Client: The target is a bacterial protein, a probable apo-citrate lyase phosphoribosyl-dephospho-CoA transferase.

Target sequence: MCKDTYFSGEAIQLSDMLRAREERALRQLHLLKEYPEGSLLSVTMNIPGPIKTSPKLLEAFDIVIKAIQTALADDKICYQLRLLPTTGYEYYLITSLPSRDLKLKMIALETELPIGRLMDLDVLVLQNDLPHSISRTVLGGSPRQCFICSKEAKVCGRLRKHSVEEMQTAISKLLHSFFNKDNQSSSSDKTG

Starting minibinder: MLKEVIELIKTPEGAVKFLKNTPSMEIAKYFKELPPEFKEKVFDGLVSKDGDDFEMFEILSEV

This is the structural model for those sequences.
């Protein structure tokens, strides 16, 4: 299997990434001020290295967006936006669902979907005129684990335990397994 | 310039709160000036999206 299948987009520069992060932060604040009683879901993919996009990454992203929309089908949705820049795909949603309930639904989605590990399903509210993120650990959830080892993802990142190439290989294996689920269906299975 | 900011970030928790609302192109320079004993907790707080944040890892590696 080829890692280039999953990391085939344009390589971005650090300056492009910094600009993209700033634009996302400003958009988050703007949306929260426009909907001050709402809960914001801000979705990105956590992709190591300078290539943040590919057709398969987009397919994975859209599968998660569809799962989000299904999970919120009975909830009031005030705003949605899907952006596909070369710096990485972004999705924004404002709902009247309380932020704790929204976060719990997002944690459940991350658990149900194998590709949920690639996603950052960030829930924010406006608190004291600033964005405030709802943590999974505050709600009793476990910290997310590294793709490669048993340590917390942020500990591995801080210690730089794994190279970009190692992380890309791990993500490629995750995506390959997800898109090629032999255990759920075979070419001869008609009942499923 | 940085002196006024440093007075606002006298605890690791204060630094996290301040830097989360700081433009991305400024985060690395403030992080570099933090007391060494703050850096682990502030790093962990900035990567508070409940998972990998490879962008933030790259930003902080430029210091």
């Amino acid at each position: 299997m080829c890692k280039d299948t999953y990391f085939s987009g344009e390589a971005i520069q650090l300056s492009d990434m910094l600009r993209a992060r700033e634009e996302r932060a400003l958009r988050q604040l703007h949306l929260l001020k426009e909907y001050p009683e709402g809960s914001l879901l801000s979705v990105t993919m956590n992709i190591p290295g300078p290539i943040k996009t590919s057709p398969k990454l987009l397919e994975a992203f859209d599968i998660v967006i569809k799962a989000i929309q299904t999970a919120l089908a009975d909830d009031k949705i005030c705003y949605q936006l899907r952006l596909l820049p070369t710096t990485g795909y972004e999705y924004y949603l404002i709902t009247s669902l309380p932020s704790r309930d929204l976060k719990l639904k997002m944690i459940a989605l991350e658990t149900e979907l194998p590709i949920g590990r690639l996603m950052d399903l960030d829930v924010l509210v406006l608190q004291n005129d600033l964005p405030h993120s709802i943590s999974r650990t505050v709600l009793g959830g476990s910290p997310r684990q590294c793709f490669i080892c048993s340590k917390e993802a942020k500990v591995c990142g801080r210690l730089r335990k794994h190279s970009v190439e190692e992380m890309q290989t791990a993500i490629s294996k995750l995506l390959h397994s997800f898109f090629n689920k032999d255990n759920q269906s075979s070419s001869s299975d008609k009942t499923g | 310039m940085l002196k006024e900011v440093i007075e606002l970030i006298k605890t690791p928790e204060g630094a996290v709160k301040f830097l989360k609302n700081t433009p991305s192109m400024e985060i690395a320079k403030y992080f570099k000036e933090l007391p060494p004993e703050f850096k682990e907790k502030v790093f962990d707080g900035l990567v508070s999206k409940d998972g990998d944040d490879f962008e933030m890892f790259e930003i902080l590696s430029e210091v």

Consultant: The structures and binding effects here are all model predictions, so experiments might show something different.

Client: What happens with glutamine in place of the binder's Glu55? The glutamate lies against the target's Met17 and Arg21 and forms salt bridges with Arg21 and Arg24.

Consultant: Predicted affinity is lower, so the starting sequence remains the working design. The variant has no reliable placement on the target. Glutamine is nearly the same size but neutral, which suggests that these arginines need a negative charge.

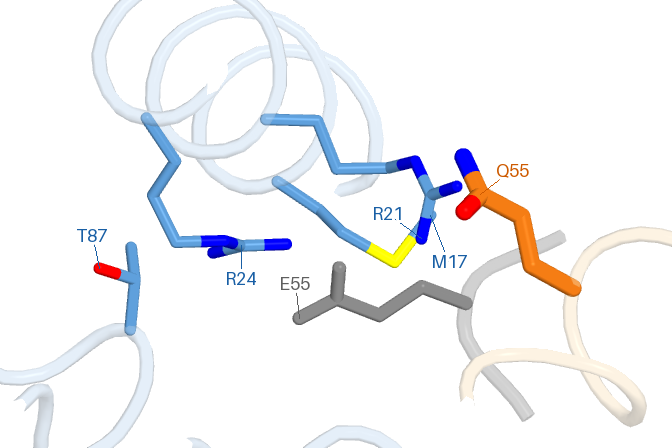
Glutamine in place of Glu55 near the target's Met17, Arg21 and Arg24, with the old side chain gray, the new one orange and target residues blue. The close-ups each come from a single predicted structure, whose polar contacts are dashed; some don't hold up in repeat predictions, and the text doesn't count them.

Client: How about aspartate in place of the binder's Phe43, which rests on the target's Gly157 and Arg158?

Consultant: That design ranks worse and is dropped. Its position on the target is uncertain. Although aspartate could pair with an arginine, this spot probably needs nonpolar contact.

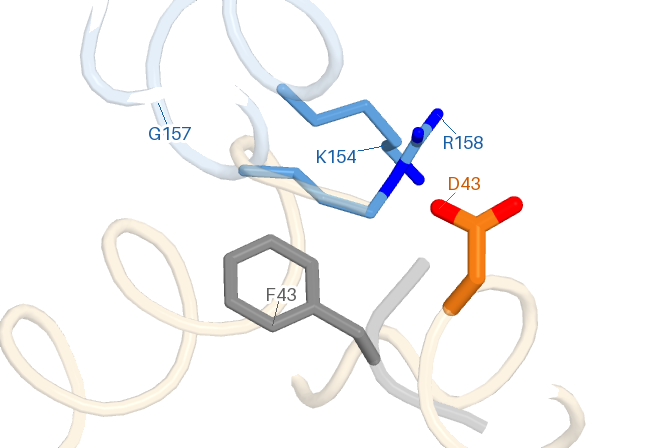
Aspartate in place of Phe43, with the target's Lys154, Gly157 and Arg158.

Client: And leucine in place of Phe43, at that same patch?

Consultant: Predicted binding is improved, and this becomes the working design. Leu43 touches the target's Arg158 but not Gly157. The binder shifts, bringing its Val47 against Arg158 and its Met56 against the target's Leu18, while its Asp44 leaves the target's Lys154. A smaller, still hydrophobic side chain may let the helices settle better.

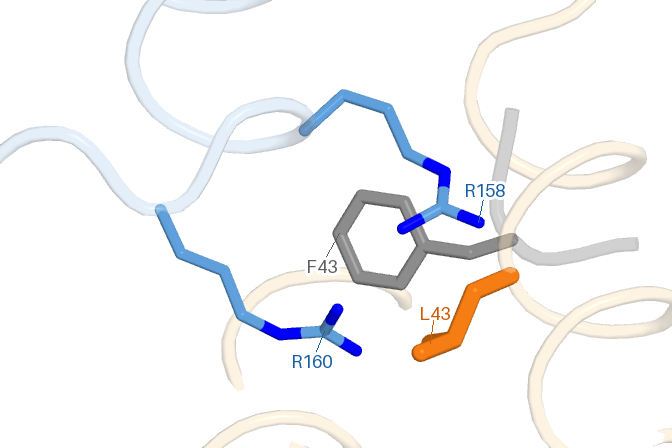
Leucine in place of Phe43, with the target's Arg158 and Arg160.

Client: The binder's Phe57 sits on the target's Gly157 and Arg158. What does tyrosine in place of Phe57 do?

Consultant: It is predicted to impair binding, so phenylalanine stays. Tyrosine makes a hydrogen bond to the Gly157 backbone and touches the target's Arg160, but the binder's Glu40 and Asp44 lose their salt bridges to Arg158. Accommodating the hydroxyl seems to cost more than the new contacts return.

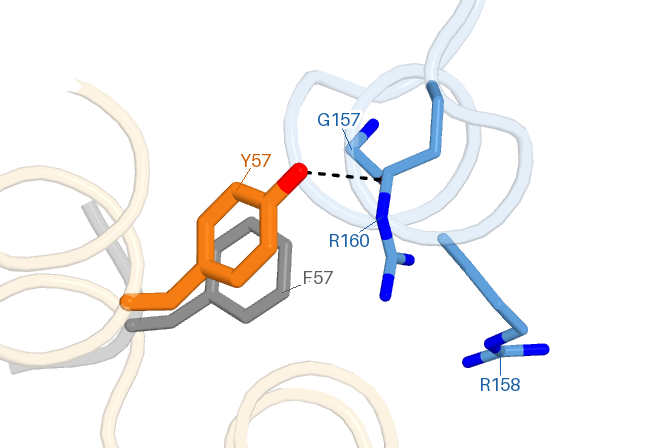
Tyrosine in place of Phe57, with the target's Gly157, Arg158 and Arg160.

Client: What about tyrosine in place of the binder's Met56, which leans on the target's Leu18 and Arg21?

Consultant: Predicted affinity is much lower, and the swap is discarded. No dependable binding arrangement emerges. A broad, rigid ring may not fit where flexible methionine does.

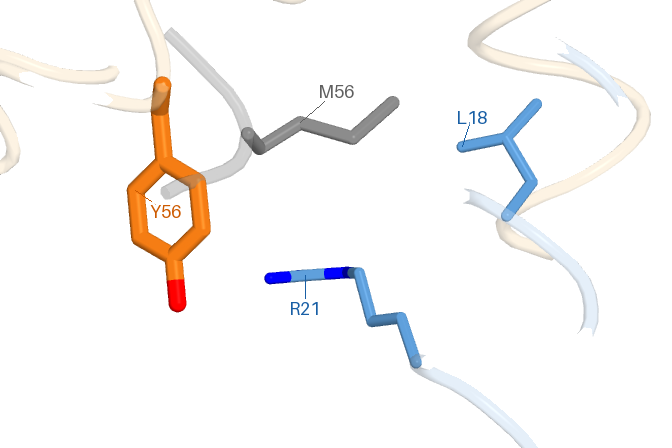
Tyrosine in place of Met56, with the target's Leu18 and Arg21.

Client: Asp53, in a binder loop, forms a salt bridge with the target's Arg21. How does lysine in place of Asp53 fare?

Consultant: It ranks far worse, so we keep aspartate. The binder's placement is unresolved, but reversing the charge probably turns attraction to Arg21 into repulsion.

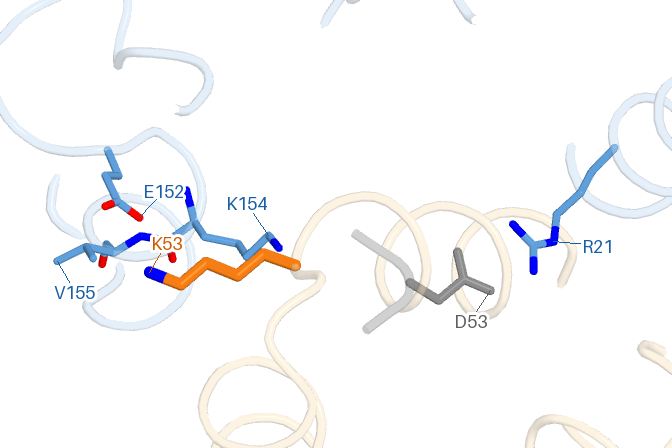
Lysine in place of Asp53, with the target's Arg21, Glu152, Lys154 and Val155.

Client: Suppose the binder has aspartate in place of Ser24 and glutamine in place of Glu62. The serine hydrogen bonds to the target's Arg21, and the glutamate to the backbone of the target's Gly49.

Consultant: Predicted affinity increases, and both swaps enter the working design. Asp24 makes a salt bridge with Arg21, while Gln62 only grazes the target's Gly49 and Val164. More negative charge at Arg21 is a plausible benefit, but with the swaps made together, neither can take the credit.

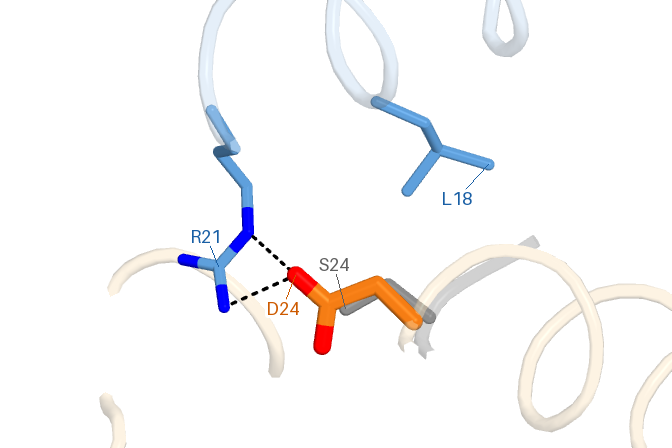
Aspartate in place of Ser24, with the target's Leu18 and Arg21.

Client: What about leucine in place of the binder's Ser48, which has no consistent contact with the target?

Consultant: This design ranks better and becomes the working design. Leucine makes no steady contact either. Nearby, the backbones of the binder's Val47 and Lys49 gain hydrogen bonds to the target's Lys154, and the binder's Asp50 gains one to the target's Ser135, though some contacts elsewhere are lost. The effect looks indirect: leucine may steady the end of its helix and the following loop.

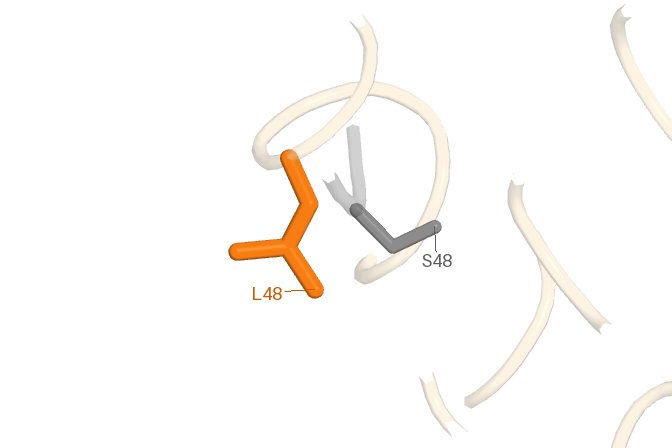
Leucine in place of Ser48, with no target residue close enough to draw.

Client: Take aspartate in place of Val47 with phenylalanine in place of Asp52. The binder's Val47 touches the target's Arg158 and bonds to Lys154 through its backbone. Its Asp52 touches Lys154 and forms a salt bridge with the target's Arg144.

Consultant: Predicted binding is reduced, and neither swap is kept. Asp47 gains a salt bridge to Arg158, while Phe52 lies against the target's Ala153 and Lys154. The Arg144 bridge disappears, along with the backbone bonds from binder positions 47, 49 and 51 to Lys154. Those losses may outweigh the gains, though either swap could be responsible.

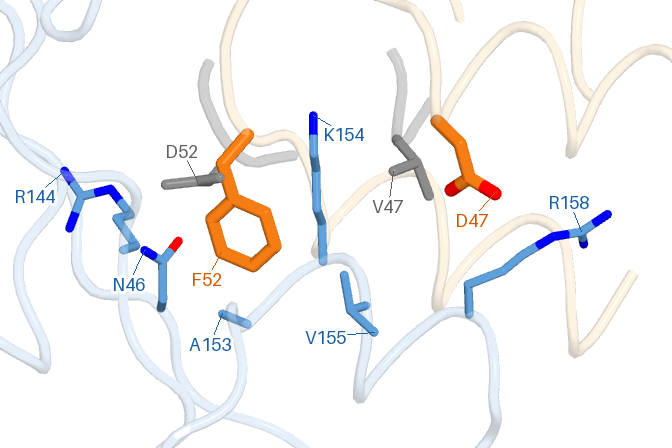
Aspartate in place of Val47 and phenylalanine in place of Asp52, with the target's Arg144, Ala153, Lys154 and Arg158.

Client: The binder's Asp44 has a salt bridge to the target's Arg158. What comes of glutamate in place of Asp44?

Consultant: Predicted affinity decreases sharply, so aspartate stays. The binder shifts, and Glu44 finds no lasting partner. The binder's Glu40 and Leu43 also lose Arg158, and its Val47 loses the backbone bond to the target's Lys154. Since the charge is the same, side-chain length appears to matter here.

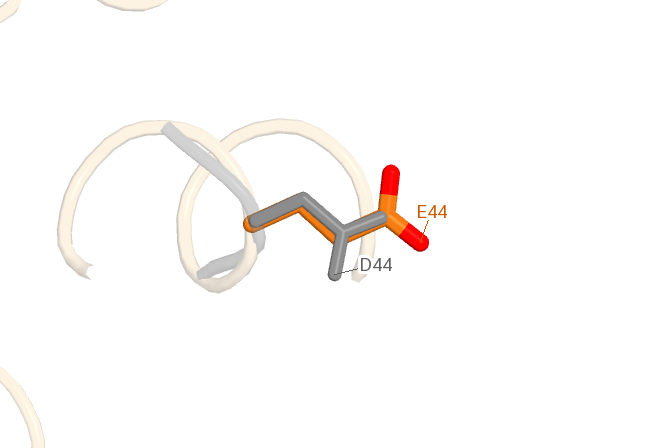
Glutamate in place of Asp44, with no target residue close enough to draw.

Client: And isoleucine in place of Phe57, the binder's ring against the target's Gly157 and Arg158?

Consultant: Predicted binding is essentially unchanged, and the working design keeps phenylalanine. Isoleucine only brushes the target's Lys154, Gly157 and Arg158, so close contact from a ring seems dispensable. Given the tyrosine result, the position may tolerate a smaller nonpolar group more readily than a longer one with a polar tip.

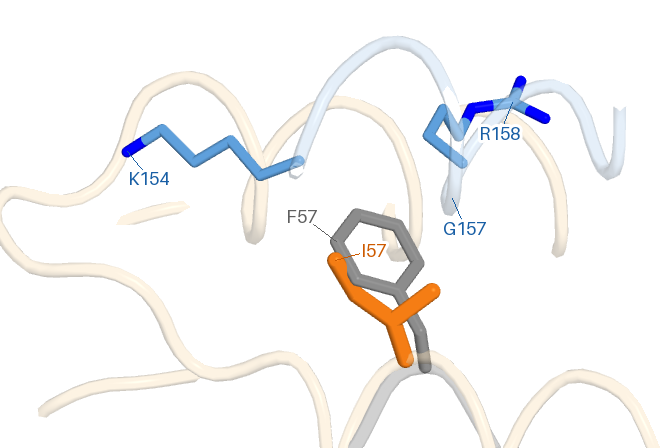
Isoleucine in place of Phe57, with the target's Lys154, Gly157 and Arg158.

Client: Returning to the binder's salt bridge with the target's Arg158, what about arginine in place of Asp44?

Consultant: That ranks far worse and is set aside. Arg44 has no stable contact, the binder moves, and the same neighboring contacts with the target's Arg158 and Lys154 are lost as with glutamate. Repulsion may contribute, but both results point to a need for a short acidic side chain.

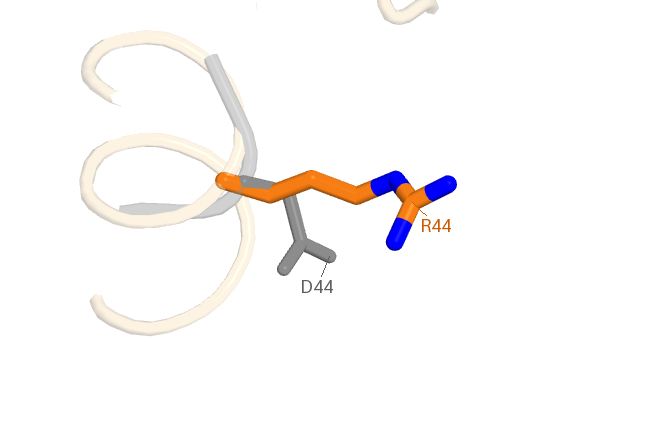
Arginine in place of Asp44, with no target residue close enough to draw.

Client: Consider arginine in place of Met25 and aspartate in place of Ser61. The binder's methionine rests on the target's Leu18, and its serine just reaches the target's Arg160.

Consultant: Predicted affinity is higher, and the working design takes both. Arg25 forms a salt bridge with the target's Glu22, and Asp61 forms one with Arg160. The binder's Phe54 also moves from the target's Ala153 and Lys154 onto Ile47 and Pro48. Matching these charges probably helps, although each swap's share is unknown.

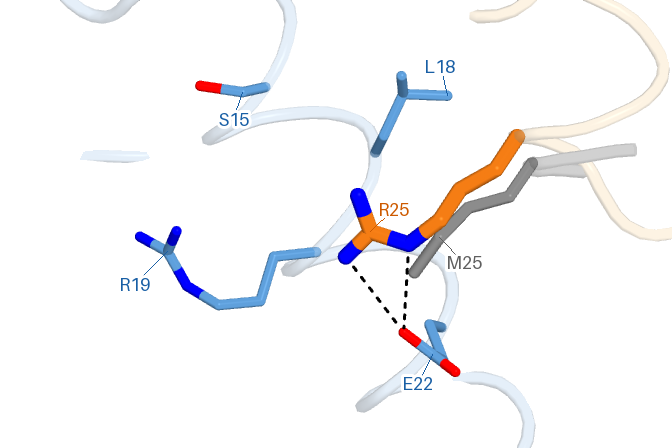
Arginine in place of Met25, with the target's Ser15, Leu18, Arg19 and Glu22.

Client: What does arginine in place of the binder's Asp52 do? The aspartate is still paired with the target's Arg144.

Consultant: The swap is predicted to impair binding and is not adopted. Arg52 sits near the like charges of the target's Arg136 and Arg144, and the binder's Val47, Lys49 and Gly51 lose their backbone bonds to the target's Lys154. Those bonds also vanish in the design containing Phe52, so aspartate may help hold this loop in position.

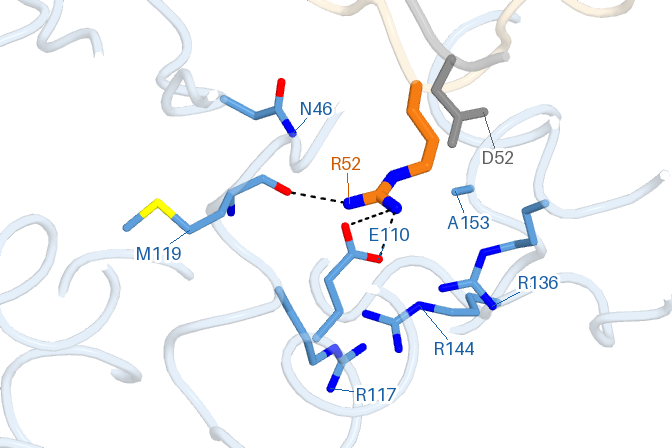
Arginine in place of Asp52, with the target's Arg117, Arg136 and Arg144.

Client: How about tryptophan in place of Glu55 plus valine in place of Met56? Both binder residues touch the target's Arg21, and the glutamate also contacts Met17 and has salt bridges to Arg21 and Arg24.

Consultant: Predicted binding is greatly reduced, so both are dropped. Tryptophan lies against Arg21 without the salt bridges, and valine makes no consistent contact. Losing the charge is a likely cause, as with glutamine, but the shorter side chain at position 56 may also contribute.

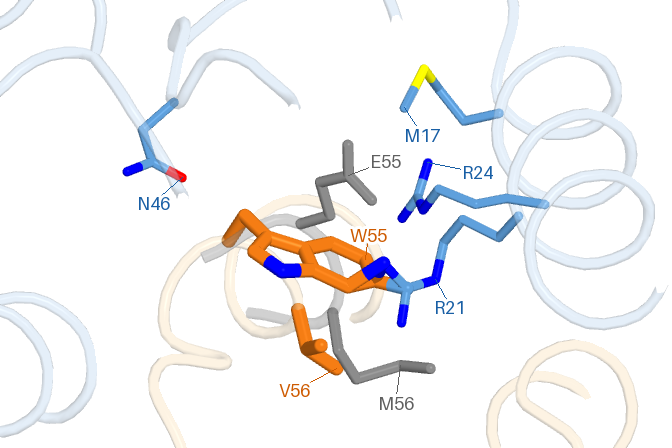
Tryptophan in place of Glu55 and valine in place of Met56, with the target's Met17, Arg21 and Arg24.

Client: And tyrosine in place of Glu55 alone, facing the target's Met17, Arg21 and Arg24?

Consultant: Predicted affinity is far lower, and the working design stands. This variant cannot be placed on the target with confidence. Every replacement here removes the negative charge, and neither an amide nor an aromatic ring appears to make up for it.

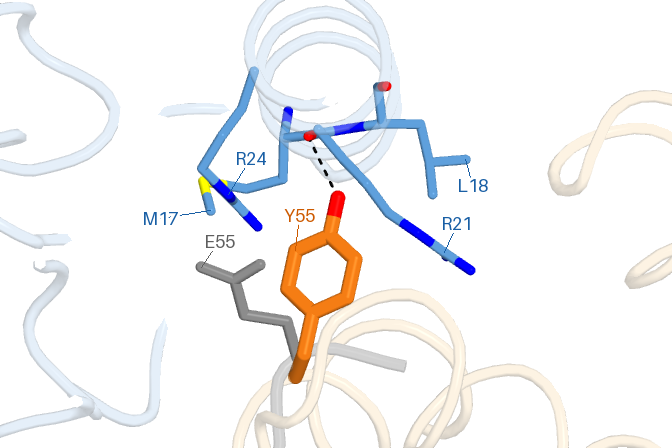
Tyrosine in place of Glu55, with the target's Met17, Leu18, Arg21 and Arg24.

Client: The backbone of the binder's Gly51 hydrogen bonds to the target's Lys154. What happens with aspartate in place of Gly51?

Consultant: The design ranks worse, so glycine stays. Asp51 has no steady contact, the binder's Asp50 no longer rests on the target's Ser135, and its Phe54 leaves the target's Asn46 and Ile47. The loop may depend on a backbone shape that glycine adopts more easily.

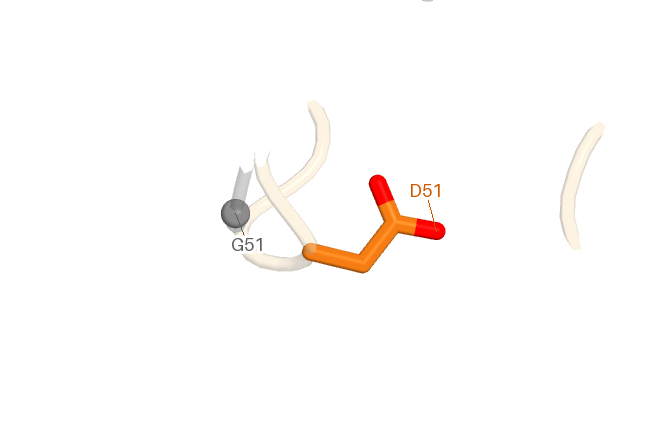
Aspartate in place of Gly51, with no target residue close enough to draw.

Client: Which design is best overall?

Consultant: The working design, which carries Asp24, Arg25, Leu43, Leu48, Asp61 and Gln62. It ranks far better than the start, and its interface is predicted with confidence.

Final sequence: MLKEVIELIKTPEGAVKFLKNTPDREIAKYFKELPPEFKEKVLDGLVLKDGDDFEMFEILDQV

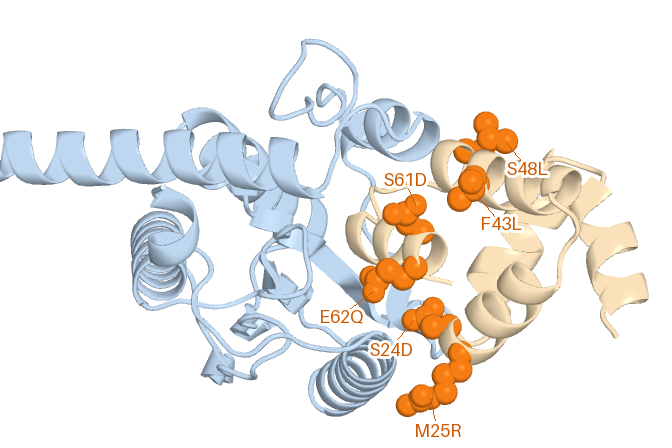
The final complex, with the target pale blue, the binder pale orange and the side chains that differ from the start as orange spheres.

Client: So what does this target want from a binder?

Consultant: The predictions favor acidic side chains facing its many arginines. The binder's Glu55 meets the target's Arg21 and Arg24, with Asp53 also at Arg21. Asp44, where the short length seems important, joins Glu40 at the target's Arg158, and Asp52 meets the target's Arg144. The binder's Asp24, Arg25 and Asp61 pair with the target's Arg21, Glu22 and Arg160, though each is supported only as part of a double swap.

For nonpolar contact, they favor leucine at binder position 43, methionine at 56, and phenylalanine or isoleucine at 57. The binder's Phe54 covers the target's Asn46, Ile47, Pro48 and Met167, and its Ile59 covers Leu14, Met17 and Leu18, but neither position is varied. Leu48 and Gly51 appear to support the binder loop whose backbone holds the target's Lys154.

They weigh against removing the negative charge at binder positions 44, 52, 53 or 55, lengthening Asp44, putting aspartate at 43 or 51, and placing tyrosine at 56 or 57.